# Reading a nanobody's grip on a CDGSH-type zinc finger

Our target is an iron-binding zinc finger of the CDGSH type, from Nitrososphaerota; the sequence shown may be one domain of a longer protein. Proteins of this family typically hold an iron-sulfur cluster with three cysteines and a histidine.

Target sequence: MVRYVKKVDKGPVEVKFEGVSKWICMCGLSNNQPFCDGSHKKTLGEEEGKVYRYNADGTRTEIQL

The binder is a nanobody, and we number it straight along the chain rather than by an antibody scheme.

Starting nanobody: QVQLQESGGGLVQAGGSLRLSCAASGSDLNINYMDWDRQAPGKQRELVATIDSKGGPNYADSVKGRFTISRDNAKNTVYLQMNSLKPEDTAVYYCNAFLFSGGGELHNYWGQGTQVTVSS

Structure prediction before any mutation:
Amino acid sequence: MVRYVKKVDKGPVEVKFEGVSKWICMCGLSNNQPFCDGSHKKTLGEEEGKVYRYNADGTRTEIQL
Amino acid sequence: QVQLQESGGGLVQAGGSLRLSCAASGSDLNINYMDWDRQAPGKQRELVATIDSKGGPNYADSVKGRFTISRDNAKNTVYLQMNSLKPEDTAVYYCNAFLFSGGGELHNYWGQGTQVTVSS
Repeated sequence: MVRYVKKVDKGPVEVKFEGVSKWICMCGLSNNQPFCDGSHKKTLGEEEGKVYRYNADGTRTEIQL
Repeated sequence: QVQLQESGGGLVQAGGSLRLSCAASGSDLNINYMDWDRQAPGKQRELVATIDSKGGPNYADSVKGRFTISRDNAKNTVYLQMNSLKPEDTAVYYCNAFLFSGGGELHNYWGQGTQVTVSS
């Protein structure tokens, strides 16, 4: 089974737990889910209105839906 | 703790080139991402280029094809080669290091900045 999910966030969200900040991946690209590992930075330079598939090596390919 | 030292800024004519350097030193150099940001007077700081620990770069649209980010792991140094400079590239350029823990914590360090001025 393969699922496709629309992801539009370009950065993590901060969640505070007992005064400690945790950064949660919202772009879907982190290799340490659910935590941010900085992979959202791979979205830099995305063009508006385009859809991308991110490859295992961190590169991206424009796709058509 | 990470300390960052930028160098290589200066005055250059439009169409010219500059190479910025950011040297990292300190007790924990497991840096996941190194960024170059810039801030022009009266404007918000913007990310222009980022490089991961394996050397994979990404660029803002405004600098694609003109700027190249690279790293020398032996020297713990990241470079920004800036070609075909335009007056709108005039800004203070900041180096920024990101360290991400496996447990969701983020440690972030900035350099002091280096001025780049591009005359028309």

## The site

Picture three patches on the target: a strand with Val20, Lys22 and Trp23; a loop region with Asn32, Cys36, Asp37 and Gly38; and a helix carrying Lys41 and Lys42, followed by Leu44 and Gly45.

The nanobody's CDR1 and CDR2 sit over the helix, mostly around the two lysines. Its CDR3 runs along the strand and reaches the loop. Everything here, structures and outcomes alike, is computed from predicted models of the interface, not measured at the bench.

Each candidate carries two swaps and is compared with the template, the best design so far. Try guessing each outcome before you hear it.

## CDR1 over the helix, CDR3 on the strand

The first candidate puts leucine in place of Tyr33 and alanine in place of Gly102. Tyr33, in CDR1, packs against the target's Gly38 and Lys41 and hydrogen-bonds to Lys42. Gly102, in CDR3, uses its backbone to hydrogen-bond to the target's Asn32. Predicted affinity decreases, so the template stands. The model is too unsettled to give reliable new contacts, but leucine has neither the ring nor the hydroxyl of tyrosine, which may contribute.

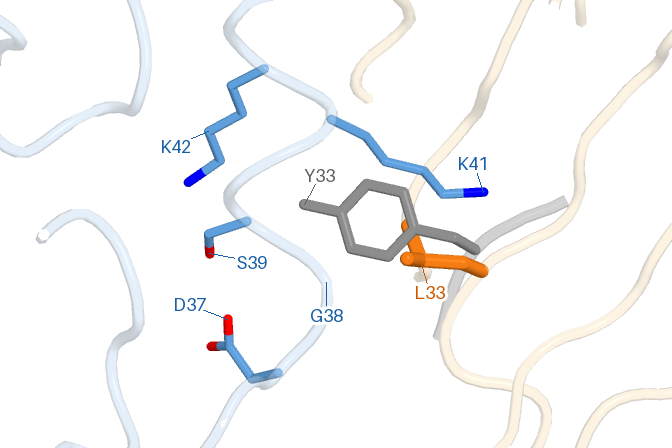
Close-up of leucine in place of Tyr33, with the old side chain in gray, the new one in orange and the target's Asp37, Gly38, Ser39, Lys41 and Lys42 in blue. The close-ups each come from a single predicted structure, whose polar contacts are dashed; only those that persist from model to model count as bonds in the text.

Next, glutamine replaces Asp52 in CDR2, and phenylalanine replaces Gly104 in CDR3. Asp52 only grazes the target's Lys42; Gly104 pairs backbone to backbone with Trp23. Predicted affinity falls sharply, and the template is kept. Again no dependable contacts emerge. One plausible reason is bulk: glycine has no side chain, and phenylalanine brings a large one to a close backbone contact.

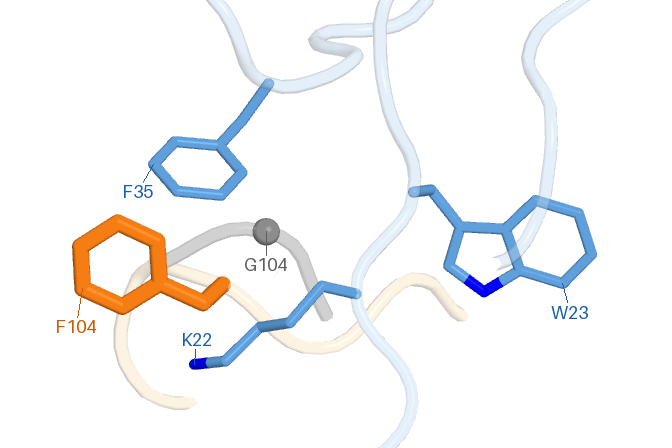
Close-up of phenylalanine in place of Gly104, with the target's Lys22, Trp23 and Phe35.

The third candidate has lysine in place of both Tyr33 and Gly104. You know both old residues: the tyrosine over Gly38, Lys41 and Lys42, and the glycine paired with Trp23. There is a large drop in predicted affinity, and we return to the template. The new contacts can't be read with confidence. At position 33, a positive charge near two target lysines probably meets repulsion, though the two swaps can't be separated.

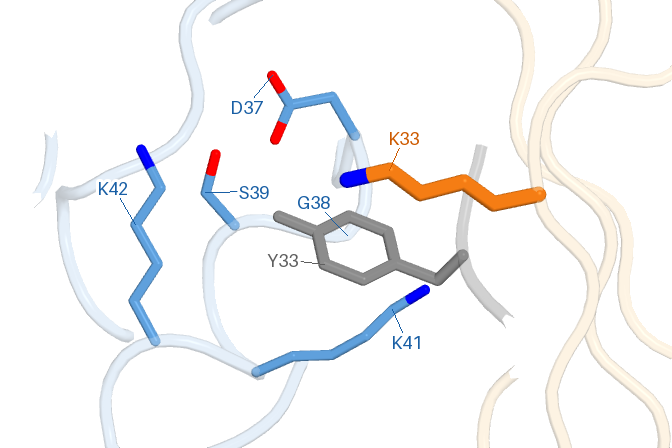
Close-up of lysine in place of Tyr33, near the target's Asp37, Gly38, Ser39, Lys41 and Lys42.

Now a gentler change at 33: phenylalanine in place of Tyr33, alongside arginine in place of Glu105, a CDR3 residue that packs against the target's Val20. Predicted affinity decreases, and the template remains. Phe33 still packs on Gly38 and Lys41 but loses the hydrogen bond to Lys42; Arg105 still packs on Val20. Gly102 also loses its hydrogen bond to Asn32. The missing tyrosine hydroxyl is a likely part of the cost.

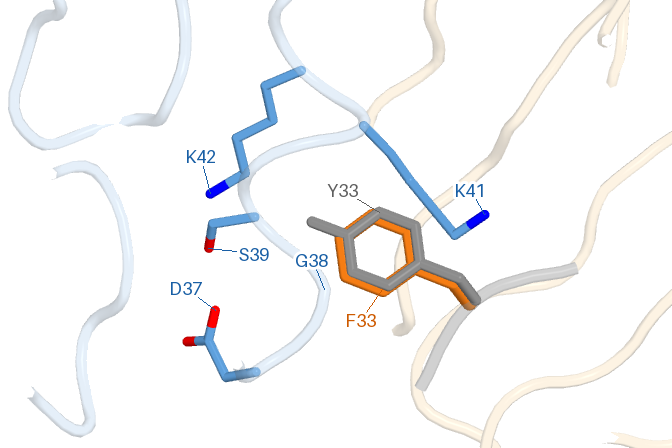
Close-up of phenylalanine in place of Tyr33, with the target's Asp37, Gly38, Ser39, Lys41 and Lys42.

## Along CDR3, from the loop to the strand

Here leucine replaces Gly102 and arginine replaces Leu106. Gly102 makes its backbone hydrogen bond to Asn32, and Leu106 packs on Trp23. Predicted affinity rises, and this candidate becomes the template. Leu102 keeps the backbone bond, and Arg106 still packs on Trp23. Elsewhere, Asp52 gains a salt bridge with Lys42, a pairing of opposite charges that may help. Which swap matters more is unresolved.

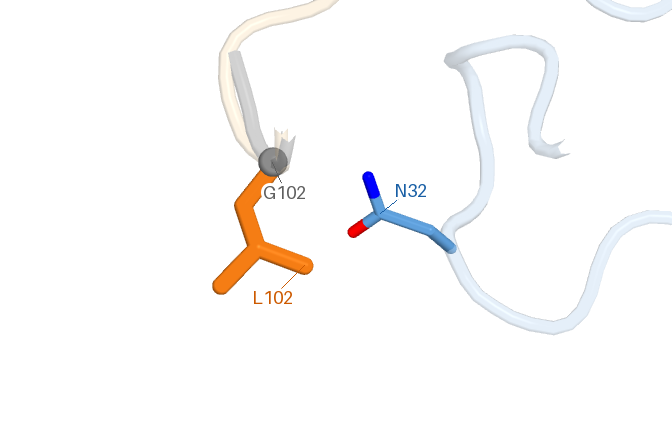
Close-up of leucine in place of Gly102, with the target's Asn32.

On this new template, tyrosine goes in place of Phe100 and arginine in place of Gly104. Phe100 packs on Cys36, Asp37 and Gly38; Gly104 holds its backbone pairing with Trp23. Predicted affinity falls a long way, and the template is unchanged. Tyr100 keeps Cys36 and Asp37 but not Gly38, while Arg104 finds no lasting contact. Phe98 picks up Asp37 and Gly38, yet the backbone bonds from Leu102 and Gly103 disappear, as does Glu105's packing on Val20. A bulky, charged side chain at 104 may disturb the loop's fit.

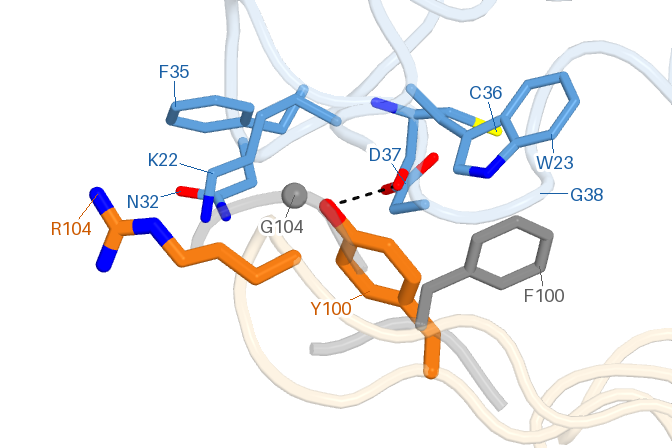
Close-up of tyrosine in place of Phe100 and arginine in place of Gly104, with the target's Lys22, Trp23, Asn32, Phe35, Cys36, Asp37 and Gly38.

Consider glutamate in place of Tyr59, in CDR2, and arginine in place of Phe98, in CDR3. Tyr59 has only marginal contact with Leu44 and Gly45, whereas Phe98 packs on Lys41. The predicted loss of affinity is large, so the template carries on. The modelled interface gives no trustworthy contacts. Arginine near Lys41 sets like charges close together, a probable penalty.

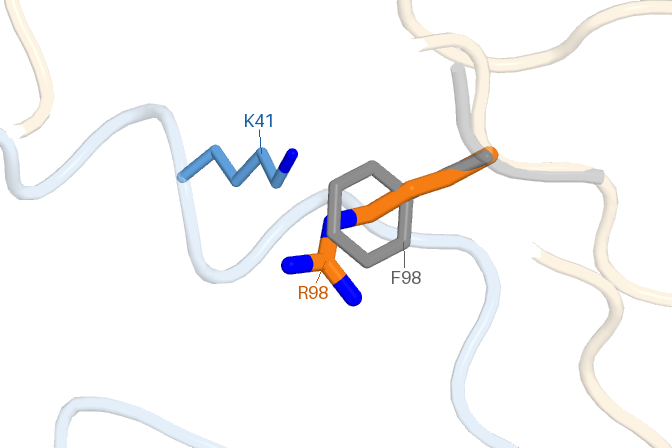
Close-up of arginine in place of Phe98, with the target's Lys41.

The following candidate has threonine in place of Met34 and aspartate in place of Gly103. Met34, in CDR1, has no lasting target contact; Gly103 hydrogen-bonds through its backbone to Lys22. Predicted affinity increases, and we adopt this candidate as the template. Thr34 still touches nothing consistently. Asp103 retains the backbone bond and adds a salt bridge with Lys22, so opposite charges offer a reasonable explanation.

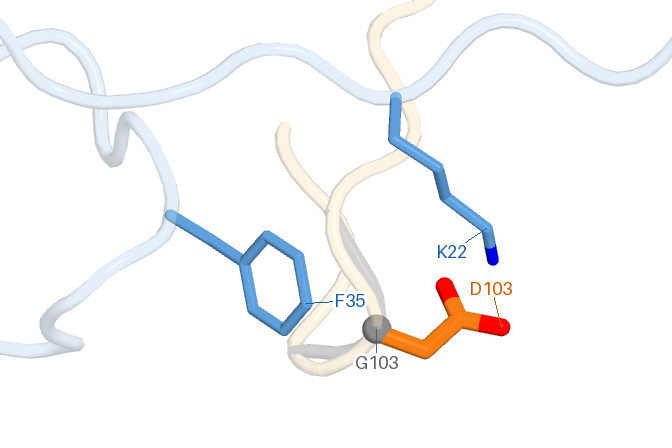
Close-up of aspartate in place of Gly103, with the target's Lys22 and Phe35.

## CDR3 and its neighbors in CDR1

Valine now replaces Phe98, and glycine replaces Leu102. Phe98 packs on Lys41; Leu102 holds Asn32 by its backbone. Predicted affinity drops steeply, and the template is retained. Val98 loses lasting contact, while Gly102 keeps the backbone bond. The binder's own Asn32 gains contacts with Asp37, and Phe100 reaches Trp23, but Tyr33 and Asn58 lose their hydrogen bonds to Lys42, and Asp35 stops packing on Lys41. Valine's smaller, non-aromatic side chain may not cover Lys41 well enough.

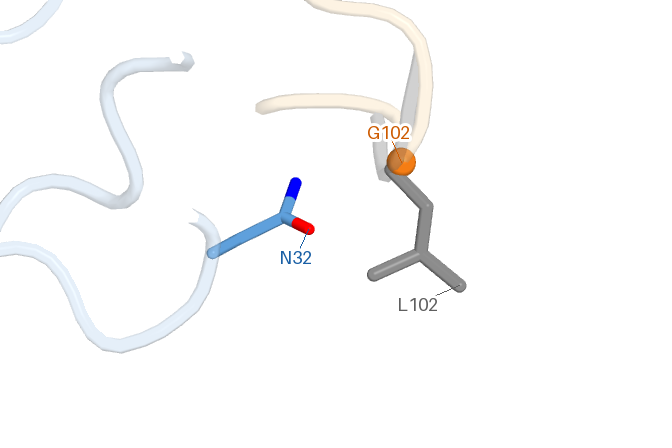
Close-up of glycine in place of Leu102, with the target's Asn32.

Serine in place of Gly104 comes with isoleucine in place of Arg106. In the template, Gly104 pairs with Trp23's backbone and Arg106 packs on its side. Predicted affinity again falls far. Ser104 packs on Lys22 and Phe35, and its side chain bonds to Trp23's backbone; Ile106 still packs on Trp23. But Asp103 and Glu105 both lose their salt bridges with Lys22, a likely cost, and Glu105 leaves Val20. The template stays.

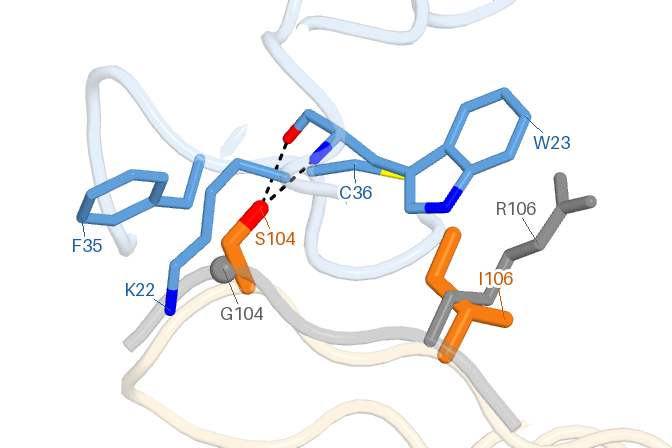
Close-up of serine in place of Gly104 and isoleucine in place of Arg106, with the target's Lys22, Trp23, Phe35 and Cys36.

Asparagine replaces Asp35, and arginine replaces Tyr59. Asp35, in CDR1, packs on Lys41 and forms a salt bridge with it; Tyr59 sits loosely by Leu44 and Gly45. The predicted affinity is much lower, and the template holds. Asn35 has only a faint contact with Lys41, and Arg59 has none that lasts. Contacts from Tyr33, Leu47 and Thr50 also thin out, despite gains at Asp37 and Trp23. Asparagine has no charge to offer Lys41, which fits the loss.

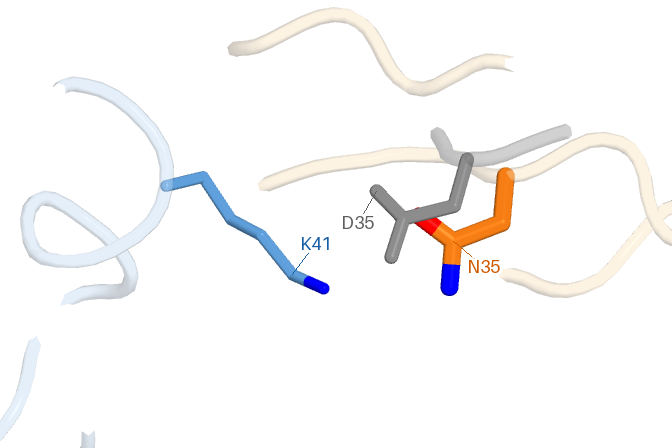
Close-up of asparagine in place of Asp35, with the target's Lys41.

Two aromatic swaps follow: tryptophan in place of Phe98 and tyrosine in place of Arg106. Phe98 packs on Lys41, Arg106 on Trp23. Predicted affinity falls heavily, leaving the template as it was. Yet Trp98 still packs on Lys41 and Tyr106 on Trp23. The contacts don't explain this result.

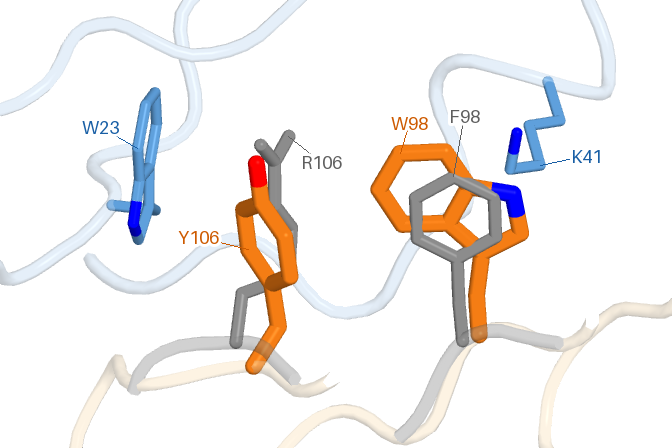
Close-up of tyrosine in place of Arg106 and tryptophan in place of Phe98, with the target's Trp23 and Lys41.

## CDR2 at the end of the helix

Glutamate replaces Thr50 and methionine replaces Asn58. Thr50 packs on Lys41. Asn58 packs on Lys42 and Leu44, and its side chain hydrogen-bonds to Lys42's backbone. Predicted affinity plunges; the template is kept. New contacts are too uncertain to read, though methionine can't replace asparagine's side-chain hydrogen bond.

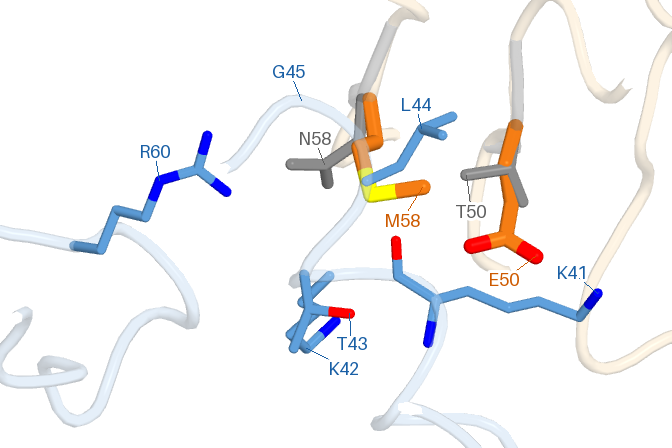
Close-up of glutamate in place of Thr50 and methionine in place of Asn58, laid onto the earlier design's pose, with the target's Lys41, Lys42, Thr43, Leu44, Gly45 and Arg60.

Arginine in place of Asp35 joins tyrosine in place of Asn58. These positions supply the salt bridge to Lys41 and the bond to Lys42's backbone. The computed affinity is far lower, and the template survives. No clear contacts replace the old ones. Arginine reverses the charge facing Lys41, so repulsion is a fair suspicion.

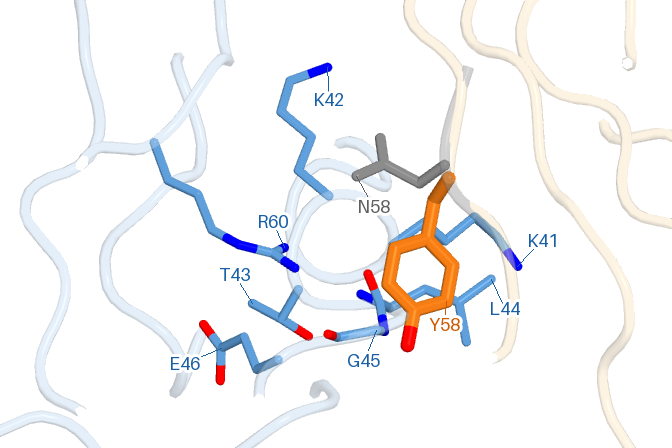
Close-up of tyrosine in place of Asn58, laid onto the earlier design's pose, with the target's Lys41, Lys42, Thr43, Leu44, Gly45, Glu46 and Arg60.

Asparagine now replaces Thr50 and tryptophan replaces Tyr59. Thr50 packs on Lys41; Tyr59 hovers near Leu44 and Gly45. Predicted affinity decreases, and the template is not replaced. Asn50 keeps its packing and adds a side-chain hydrogen bond to Lys41's backbone, while Trp59 stays peripheral. Tyr33 gains Ser39, but Asp35 loses its packing on Lys41 and Asn58 its hydrogen bond. The new bond may not repay those losses.

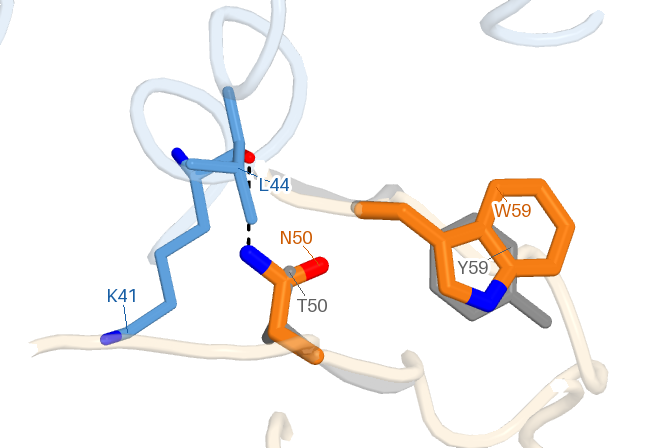
Close-up of asparagine in place of Thr50 and tryptophan in place of Tyr59, with the target's Lys41 and Leu44.

Finally, aspartate replaces Asn58 and tyrosine replaces Gly104. Asn58 bonds to Lys42's backbone, and Gly104 pairs with Trp23's. Predicted affinity falls sharply, and the template stands. The model supports no firm contacts. Tyrosine's bulk at 104 is one possible problem; the share due to Asp58 is unknown.

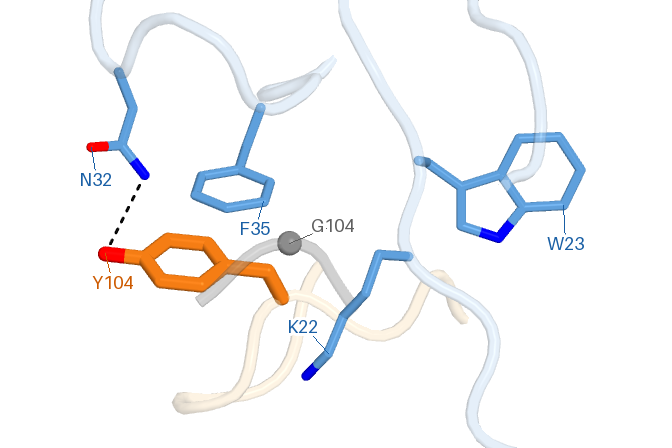
Close-up of tyrosine in place of Gly104, with the target's Lys22, Trp23, Asn32 and Phe35.

## The whole interface

The overall best is the template carrying Thr34, Leu102, Asp103 and Arg106. Its predicted affinity is far higher than the starting design's, although the modelled interface earns only moderate confidence.

Final nanobody: QVQLQESGGGLVQAGGSLRLSCAASGSDLNINYTDWDRQAPGKQRELVATIDSKGGPNYADSVKGRFTISRDNAKNTVYLQMNSLKPEDTAVYYCNAFLFSLDGERHNYWGQGTQVTVSS

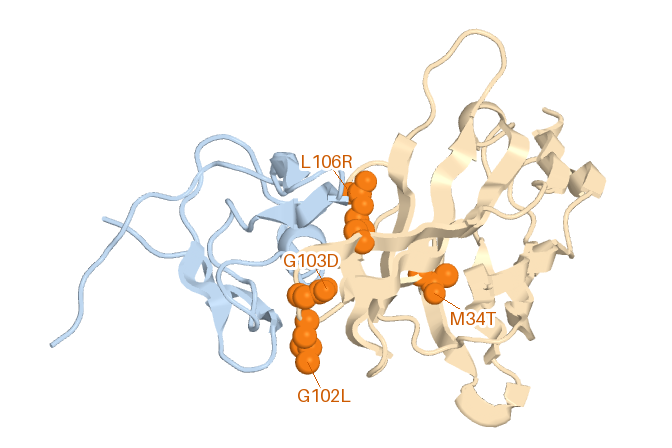
The whole final complex, with the target in pale blue, the binder in pale orange and the side chains that differ from the start as orange spheres.

So what does this target want from a binder? The predictions favor acidic side chains matched to its lysines: Asp35 to Lys41, Asp52 to Lys42, and Asp103 with Glu105 to Lys22. Placement matters, because candidates with new acids at 50 or 58 fare badly, each alongside another swap.

They favor tyrosine at 33, for packing plus a hydrogen bond, and phenylalanine at 98 and 100. Asn58 appears valuable for its side-chain bond to the helix end, and Thr50 for its modest packing. Gly104 looks best left bare: every larger residue tried there comes with a large predicted loss. Leu102 and Arg106 arrive together, so their separate merits stay open.

What to avoid is positive charge facing Lys41 and Lys42, and bulk where CDR3 pairs with Trp23. Since swaps come in pairs, treat these as strong hints, not isolated proofs.